Nanobody side chains at a helix and loop site on an SRPBCC protein

The chemical problem on this SRPBCC family protein from Nostocales is a mixed surface. A helix sets small nonpolar patches among acidic and basic side chains, and beside it runs a serine-rich loop with exposed backbone, so a binder has to accommodate grease, charge and hydrogen bonds in close quarters. Every structure and binding effect here is inferred by computation, not observed.

Target sequence: MITKSIIIQNNINIVFKAFANLDNWQSLLDDVLNVEMLYDDGYHQEFLMTMSRPRGVETIRGFCFFSPNSRIEIFQPKPPSGFKTMTDIWTFEESKEGTRVTVERRFELAASSSNTVEPDRSNAAYEEARLKLSAYLSKDLNVFKSNLEAKSYKAVA

Starting nanobody: QVQLVESGGGSVQAGGSLRLSCAASGTPFKYFSKGWFRQAPGKEREGVAALDNTAMQMYYADSVKGRFTVSLDNAKNTVYLQMNSLKPEDTALYYCAALRMMNQRHNGNQYRQYWGQGTQVTVSA

Folding the sequences together gives this model.
Amino acid sequence: MITKSIIIQNNINIVFKAFANLDNWQSLLDDVLNVEMLYDDGYHQEFLMTMSRPRGVETIRGFCFFSPNSRIEIFQPKPPSGFKTMTDIWTFEESKEGTRVTVERRFELAASSSNTVEPDRSNAAYEEARLKLSAYLSKDLNVFKSNLEAKSYKAVA
Amino acid sequence: QVQLVESGGGSVQAGGSLRLSCAASGTPFKYFSKGWFRQAPGKEREGVAALDNTAMQMYYADSVKGRFTVSLDNAKNTVYLQMNSLKPEDTALYYCAALRMMNQRHNGNQYRQYWGQGTQVTVSA
């Protein structure tokens, strides 16, 4: 599991709406090539997202479940290549410094080990994937933070 | 069969530097994804840094980013971890691991993983 938390110096309504709007994912993130909305009723979304990764271009399919200004839950029936499952819980909380955004990401690898060399639950493939996914998530969070902390967004409270 | 041997551990004061080495024997290391892992007493093993062989991309845990650097010498079949600005929190047994993807048509993707025995790093305040 991956857990990341950042503080974004903006109002929770603005921060939540920015992450909930998939057009922002395409416009702000240089590794998101296209987002196609398949369904959207304001509380539930289904989408296709095409991403450029070091290993190549791939398209995922996801569902979002929104609790306004509180949570975004994401399930991926078609996760990135190499993954069997991937799910996110995004939590939004007011703080003294702005909005705390916390992400919990759980995943399972599609591949399995053909040898067992460790007595514990850790394995190299899982930990390498965790490092990669953690790096991508940190980059995305920092891009949104920089955008949301720009003066054009601070006018609304 | 692949064997990994870590070296370069030791004791250093906070702010110091160490360079860990992981030498592989057997098959050339260039075909493997490589990573450095650490385990402090009473804690779970955690990933520190990884080199994705497919994309030649390096990834670091947030706690070490900007201080640690992974590098590879294919001619010596060795991966390195340069550790700068060491902190007491970096005290751990450091492991090298290697990963090779194996693809079988009927069983889906599989991988083989290999671990070294570890090298101790101790950082005093």

Numbering runs sequentially along each chain, without an antibody scheme. In the starting model, the nanobody's CDR2 and framework meet the target helix around E127 to Y136, while CDR3 follows the target loop from A111 to N115 and reaches the helix at A124.

Under A50V, the first candidate, predicted binding to the target is better. The CDR2 alanine only grazes target E128 and L131, whereas valine rests against both, and binder Q113 gains contact with target A124. The extra methyl groups probably fill spare room beside the leucine and the glutamate's carbon stem. This swap is carried forward.

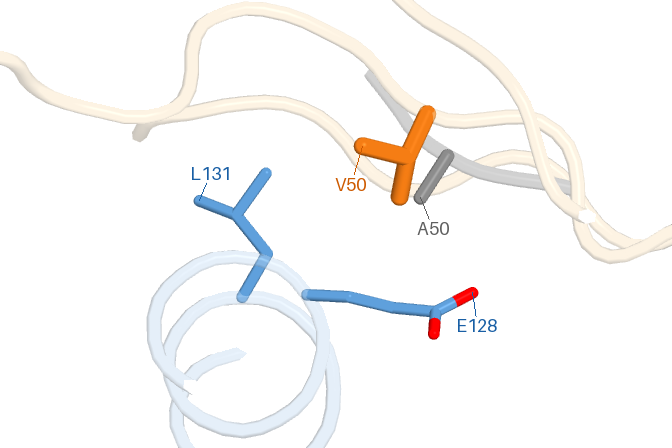
A50V beside target E128 and L131, with the old side chain gray, the new one orange and target residues blue. Only one of the repeated predictions is pictured each time, with dashes for its possible hydrogen bonds; the text goes by what most predictions agree on, which may be fewer bonds.

In the Q113W variant, modelled recognition of the target is far poorer than in the best design so far. This CDR3 glutamine hydrogen bonds to target N115, T116 and the backbone of S122 and A124. Tryptophan trades that network for a bond to the backbone of target S113 and some ring contacts, while binder N109 and Q110 lose their hold on the loop. Its bulk seems to displace the neighbors.

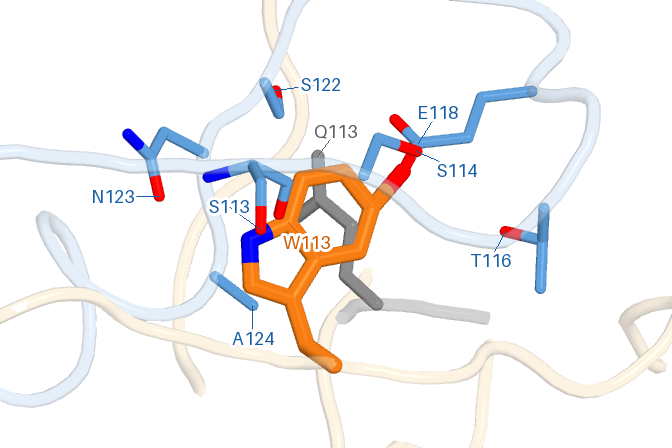
Q113W among target S113, S114, T116, E118, S122, N123 and A124.

T54F may render the binder far less potent than the best design so far. The CDR2 threonine touches and hydrogen bonds to target R55. With phenylalanine no reliable complex emerges, so there are no new contacts to explain the loss.

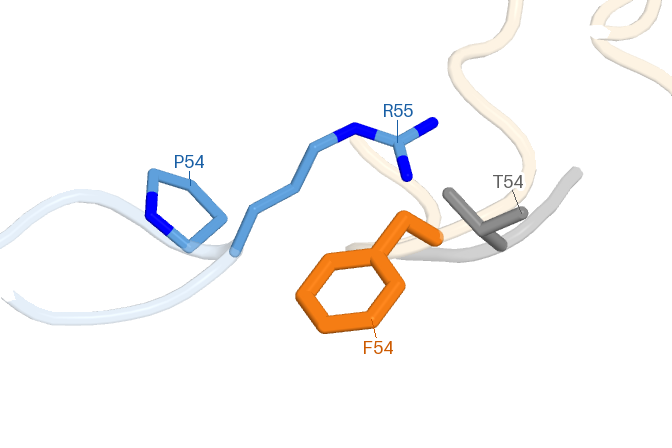
T54F near target P54 and R55.

Applied to this binder, T54Y is predicted to be roughly neutral, and it is not kept. Tyrosine gives up the hydrogen bond but still lies against target R55. Neither ring size nor the missing bond can therefore account for the phenylalanine result, and the contacts leave the difference unexplained.

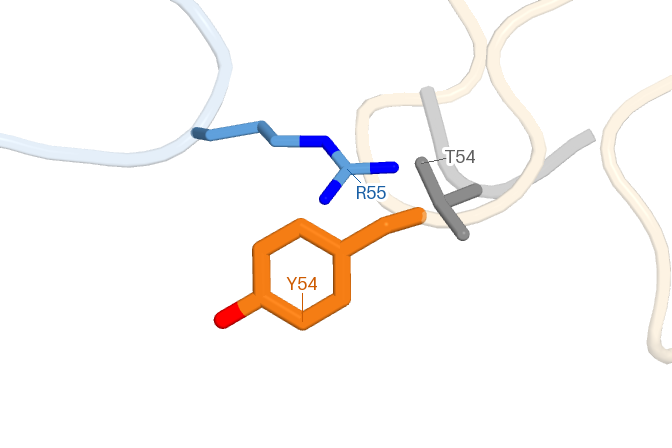
T54Y beside target R55.

The binder bearing S33G+Q113D is expected to engage the target far less tightly than the best design so far, and it finds no convincing placement. Glycine removes the CDR1 hydroxyl that bonds to target E128. Aspartate is shorter than glutamine, and its side chain cannot donate hydrogen bonds to backbone carbonyls. Either could be responsible.

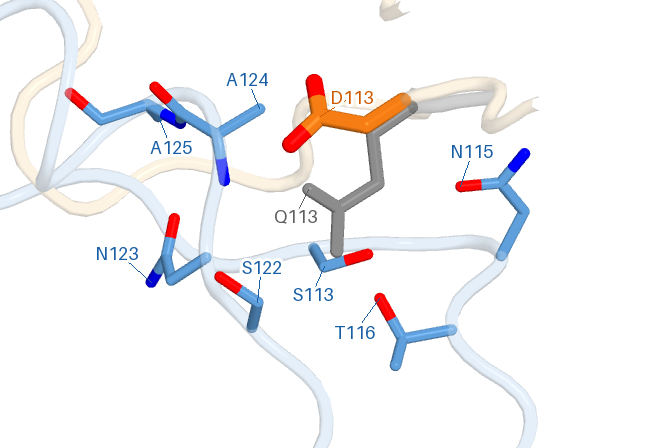
Q113D, laid onto the earlier design's pose, near target N115, T116, S122, N123 and A124.

Under Q110E+Y111F, computed binding is better, and both CDR3 swaps join V50 in the best design so far. Glutamate touches target S114 as glutamine does. Phenylalanine keeps tyrosine's contacts with target A111, S112, S113 and A125, plus the backbone bonds to S112 and S114, and it leans on N123 instead of hydrogen bonding to it. The hydroxyl looks dispensable, but neither swap can be credited alone.

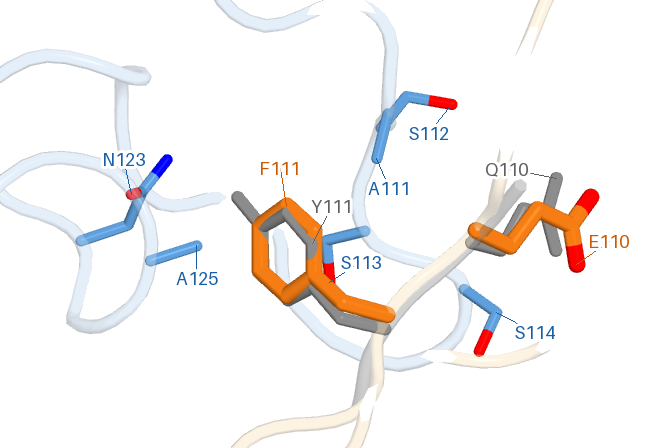
Q110E+Y111F with target A111, S112, S113, S114, N123 and A125.

In the D52L+F111S variant, predicted recognition is far poorer than in the best design so far, with no dependable binding arrangement. D52 in CDR2 forms salt bridges with target R55 and K132, which leucine cannot do. Serine, meanwhile, strips out the ring lying between the target's loop and helix. Both losses are plausible causes.

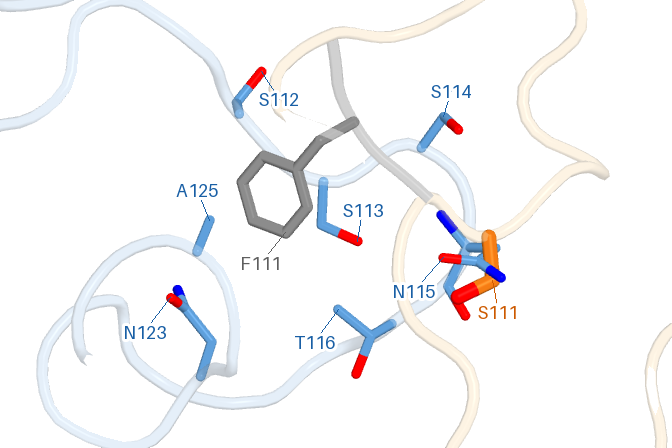
F111S, laid onto the earlier design's pose, near target S112, S113, S114, N123 and A125.

T54E+G108V may leave the binder about as potent as the best design so far, so it is not adopted. In the current model T54 only brushes target R55. Glutamate makes a salt bridge there, but binder D52 loses its close fit against target K132, perhaps offsetting the gain. CDR3 position 108 has no lasting target contact as either glycine or valine.

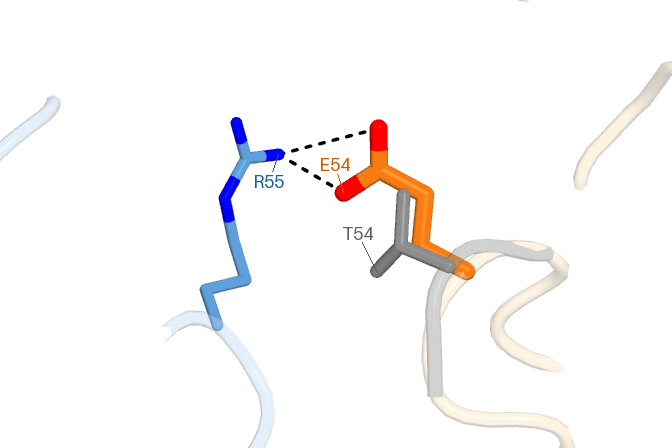
T54E beside target R55.

Applied to this binder, A97P is predicted to be strongly detrimental. At this CDR3 position, alanine and proline alike hardly reach target A124, but binder L99 loses contact with target E128, and binder D52 no longer sits close to that residue. Proline restricts the backbone and removes its NH, so it may reshape the base of CDR3.

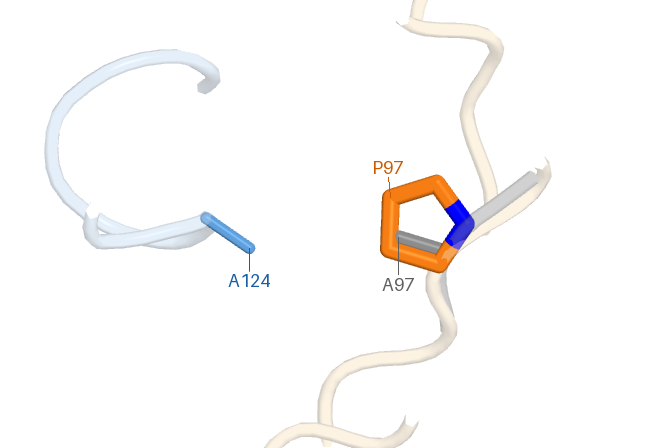
A97P near target A124.

The binder bearing T54L+F111N is expected to engage the target much less tightly than the best design so far, and the model cannot settle on a complex. Leucine replaces a threonine with only a light touch on target R55, while asparagine replaces a broadly contacting ring with a small polar group. I suspect the lost ring, though position 54 is erratic enough to share the blame.

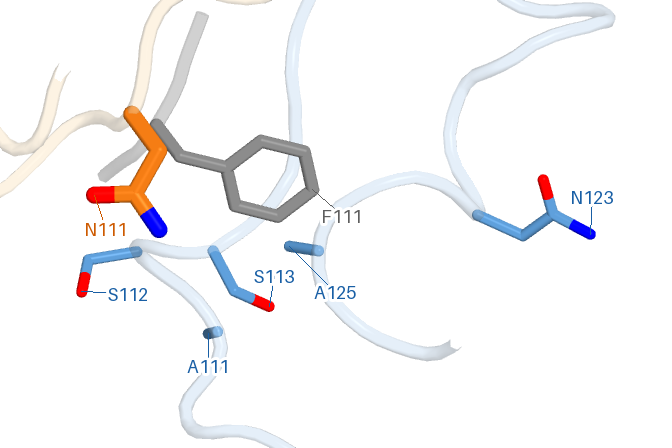
F111N among target A111, S112, S113, N123 and A125.

Under T54V+R112L, predicted binding is essentially unaffected, and the pair is left behind. Valine sits more fully against target R55 than threonine does, and leucine in CDR3 takes over arginine's contact with target N115. That contact apparently needs no positive charge.

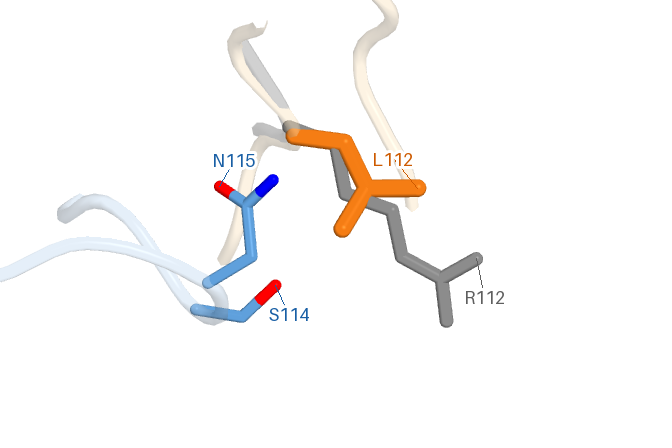
R112L beside target S114 and N115.

In the V50A+D52L variant, modelled recognition is far poorer than in the best design so far, and no credible complex forms. The pair takes away valine's fit against target E128 and L131 along with aspartate's salt bridges to R55 and K132. Since the starting design docks with A50, and both candidates containing D52L fare badly, the lost charge is the likelier cause, though it is never tested alone.

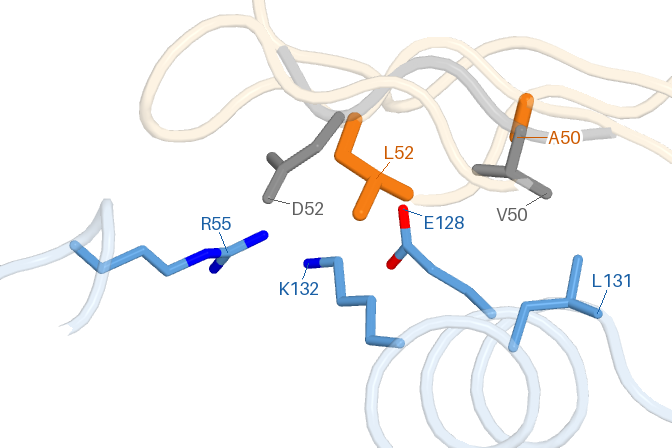
V50A+D52L, laid onto the earlier design's pose, with target R55, E128, L131 and K132.

S33G+L99A may make the binder far less potent than the best design so far. Glycine again forfeits the hydrogen bond to target E128, and alanine shortens the CDR3 leucine that covers target A124, A125 and E128. Both swaps pare back the same patch of helix contact, but with the binder's position uncertain, their effects cannot be separated.

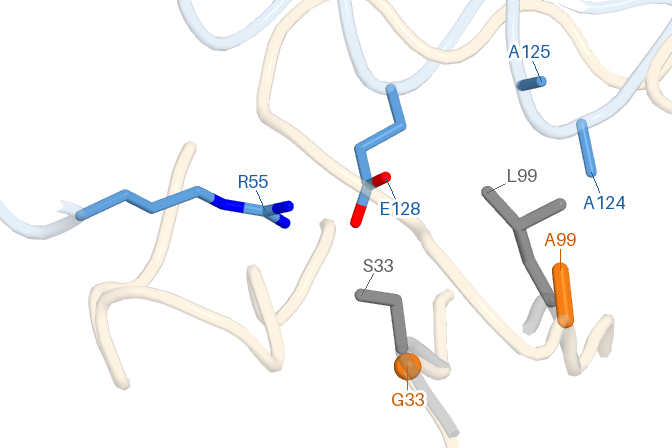
S33G+L99A, laid onto the earlier design's pose, with target R55, A124, A125 and E128.

Applied on its own, L99P is predicted to be highly detrimental, again without a trustworthy complex. Proline lacks leucine's reach toward target A124, A125 and E128 and also constrains the backbone. Together with the alanine candidate, this suggests that the position needs a sizeable nonpolar side chain.

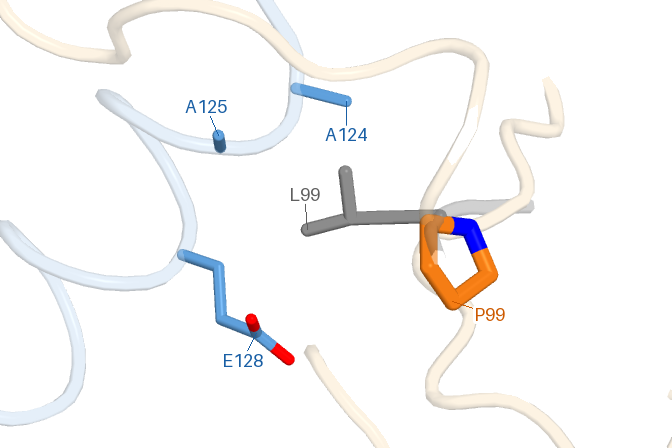
L99P, laid onto the earlier design's pose, near target A124, A125 and E128.

The binder bearing A55E+A97P is expected to engage the target far less tightly than the best design so far. Glutamate in CDR2 keeps alanine's contact with target P54 and adds R55, and proline now meets target A124, yet binder S33 loses its hydrogen bond to target E128. A97P is already costly alone, so this says little about A55E.

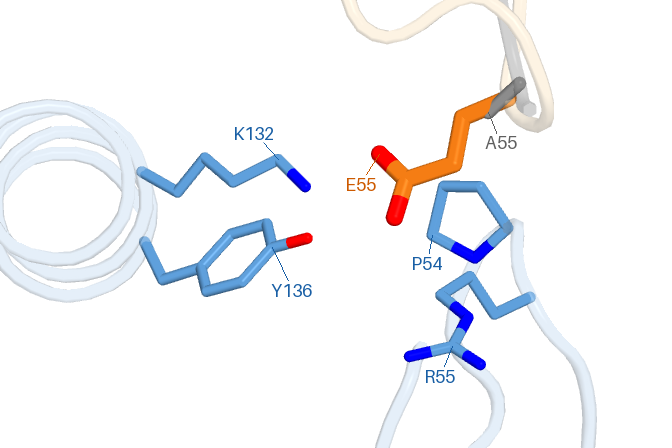
A55E near target P54, R55, K132 and Y136.

Under E110Y, predicted binding is worse. Glutamate rests on target S114, whereas tyrosine merely skims A111, S112, S114 and N115. Next door, binder F111 loses its close contact with target S112 and S113 and a backbone bond to S114. The added ring probably disturbs how CDR3 lines up with the loop.

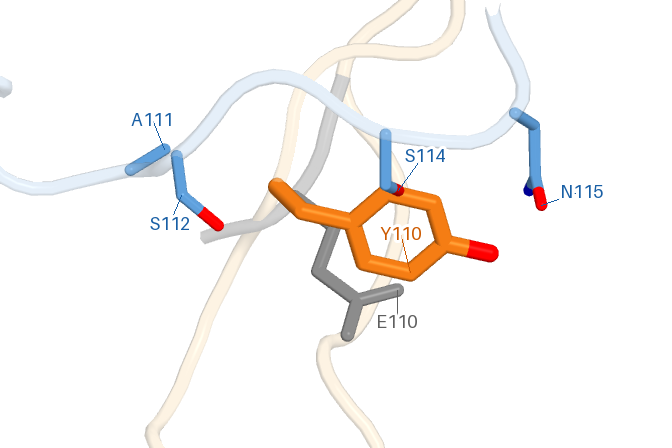
E110Y beside target A111, S112, S114 and N115.

The best design overall is A50V+Q110E+Y111F, with a confidently modelled interface and better predicted binding than the start.

Final sequence: QVQLVESGGGSVQAGGSLRLSCAASGTPFKYFSKGWFRQAPGKEREGVAVLDNTAMQMYYADSVKGRFTVSLDNAKNTVYLQMNSLKPEDTALYYCAALRMMNQRHNGNEFRQYWGQGTQVTVSA

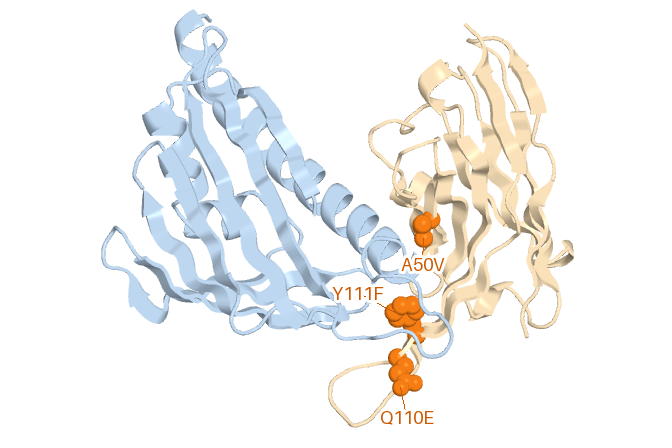
The final complex, with the target pale blue, the binder pale orange and side chains that differ from the start as orange spheres.

Against this target's helix, the predictions favor nonpolar side chains that fit closely: valine at binder position 50 beside target L131, and leucine at 99 over target A124 and A125. Along the loop they favor a glutamine at 113 for its hydrogen bonds and an aromatic ring at 111, best seen as F111 paired with E110. Binder D52, facing target R55 and K132, and binder S33, bonding to target E128, also look worth keeping, although that evidence comes only from paired swaps.

Binder positions 108 and 112 appear tolerant of the swaps tried, while 54 accepts several residues without a net gain and fares badly with phenylalanine. The predictions argue against proline at 97 or 99, bulky rings at 110 or 113, and small polar replacements for the ring at 111.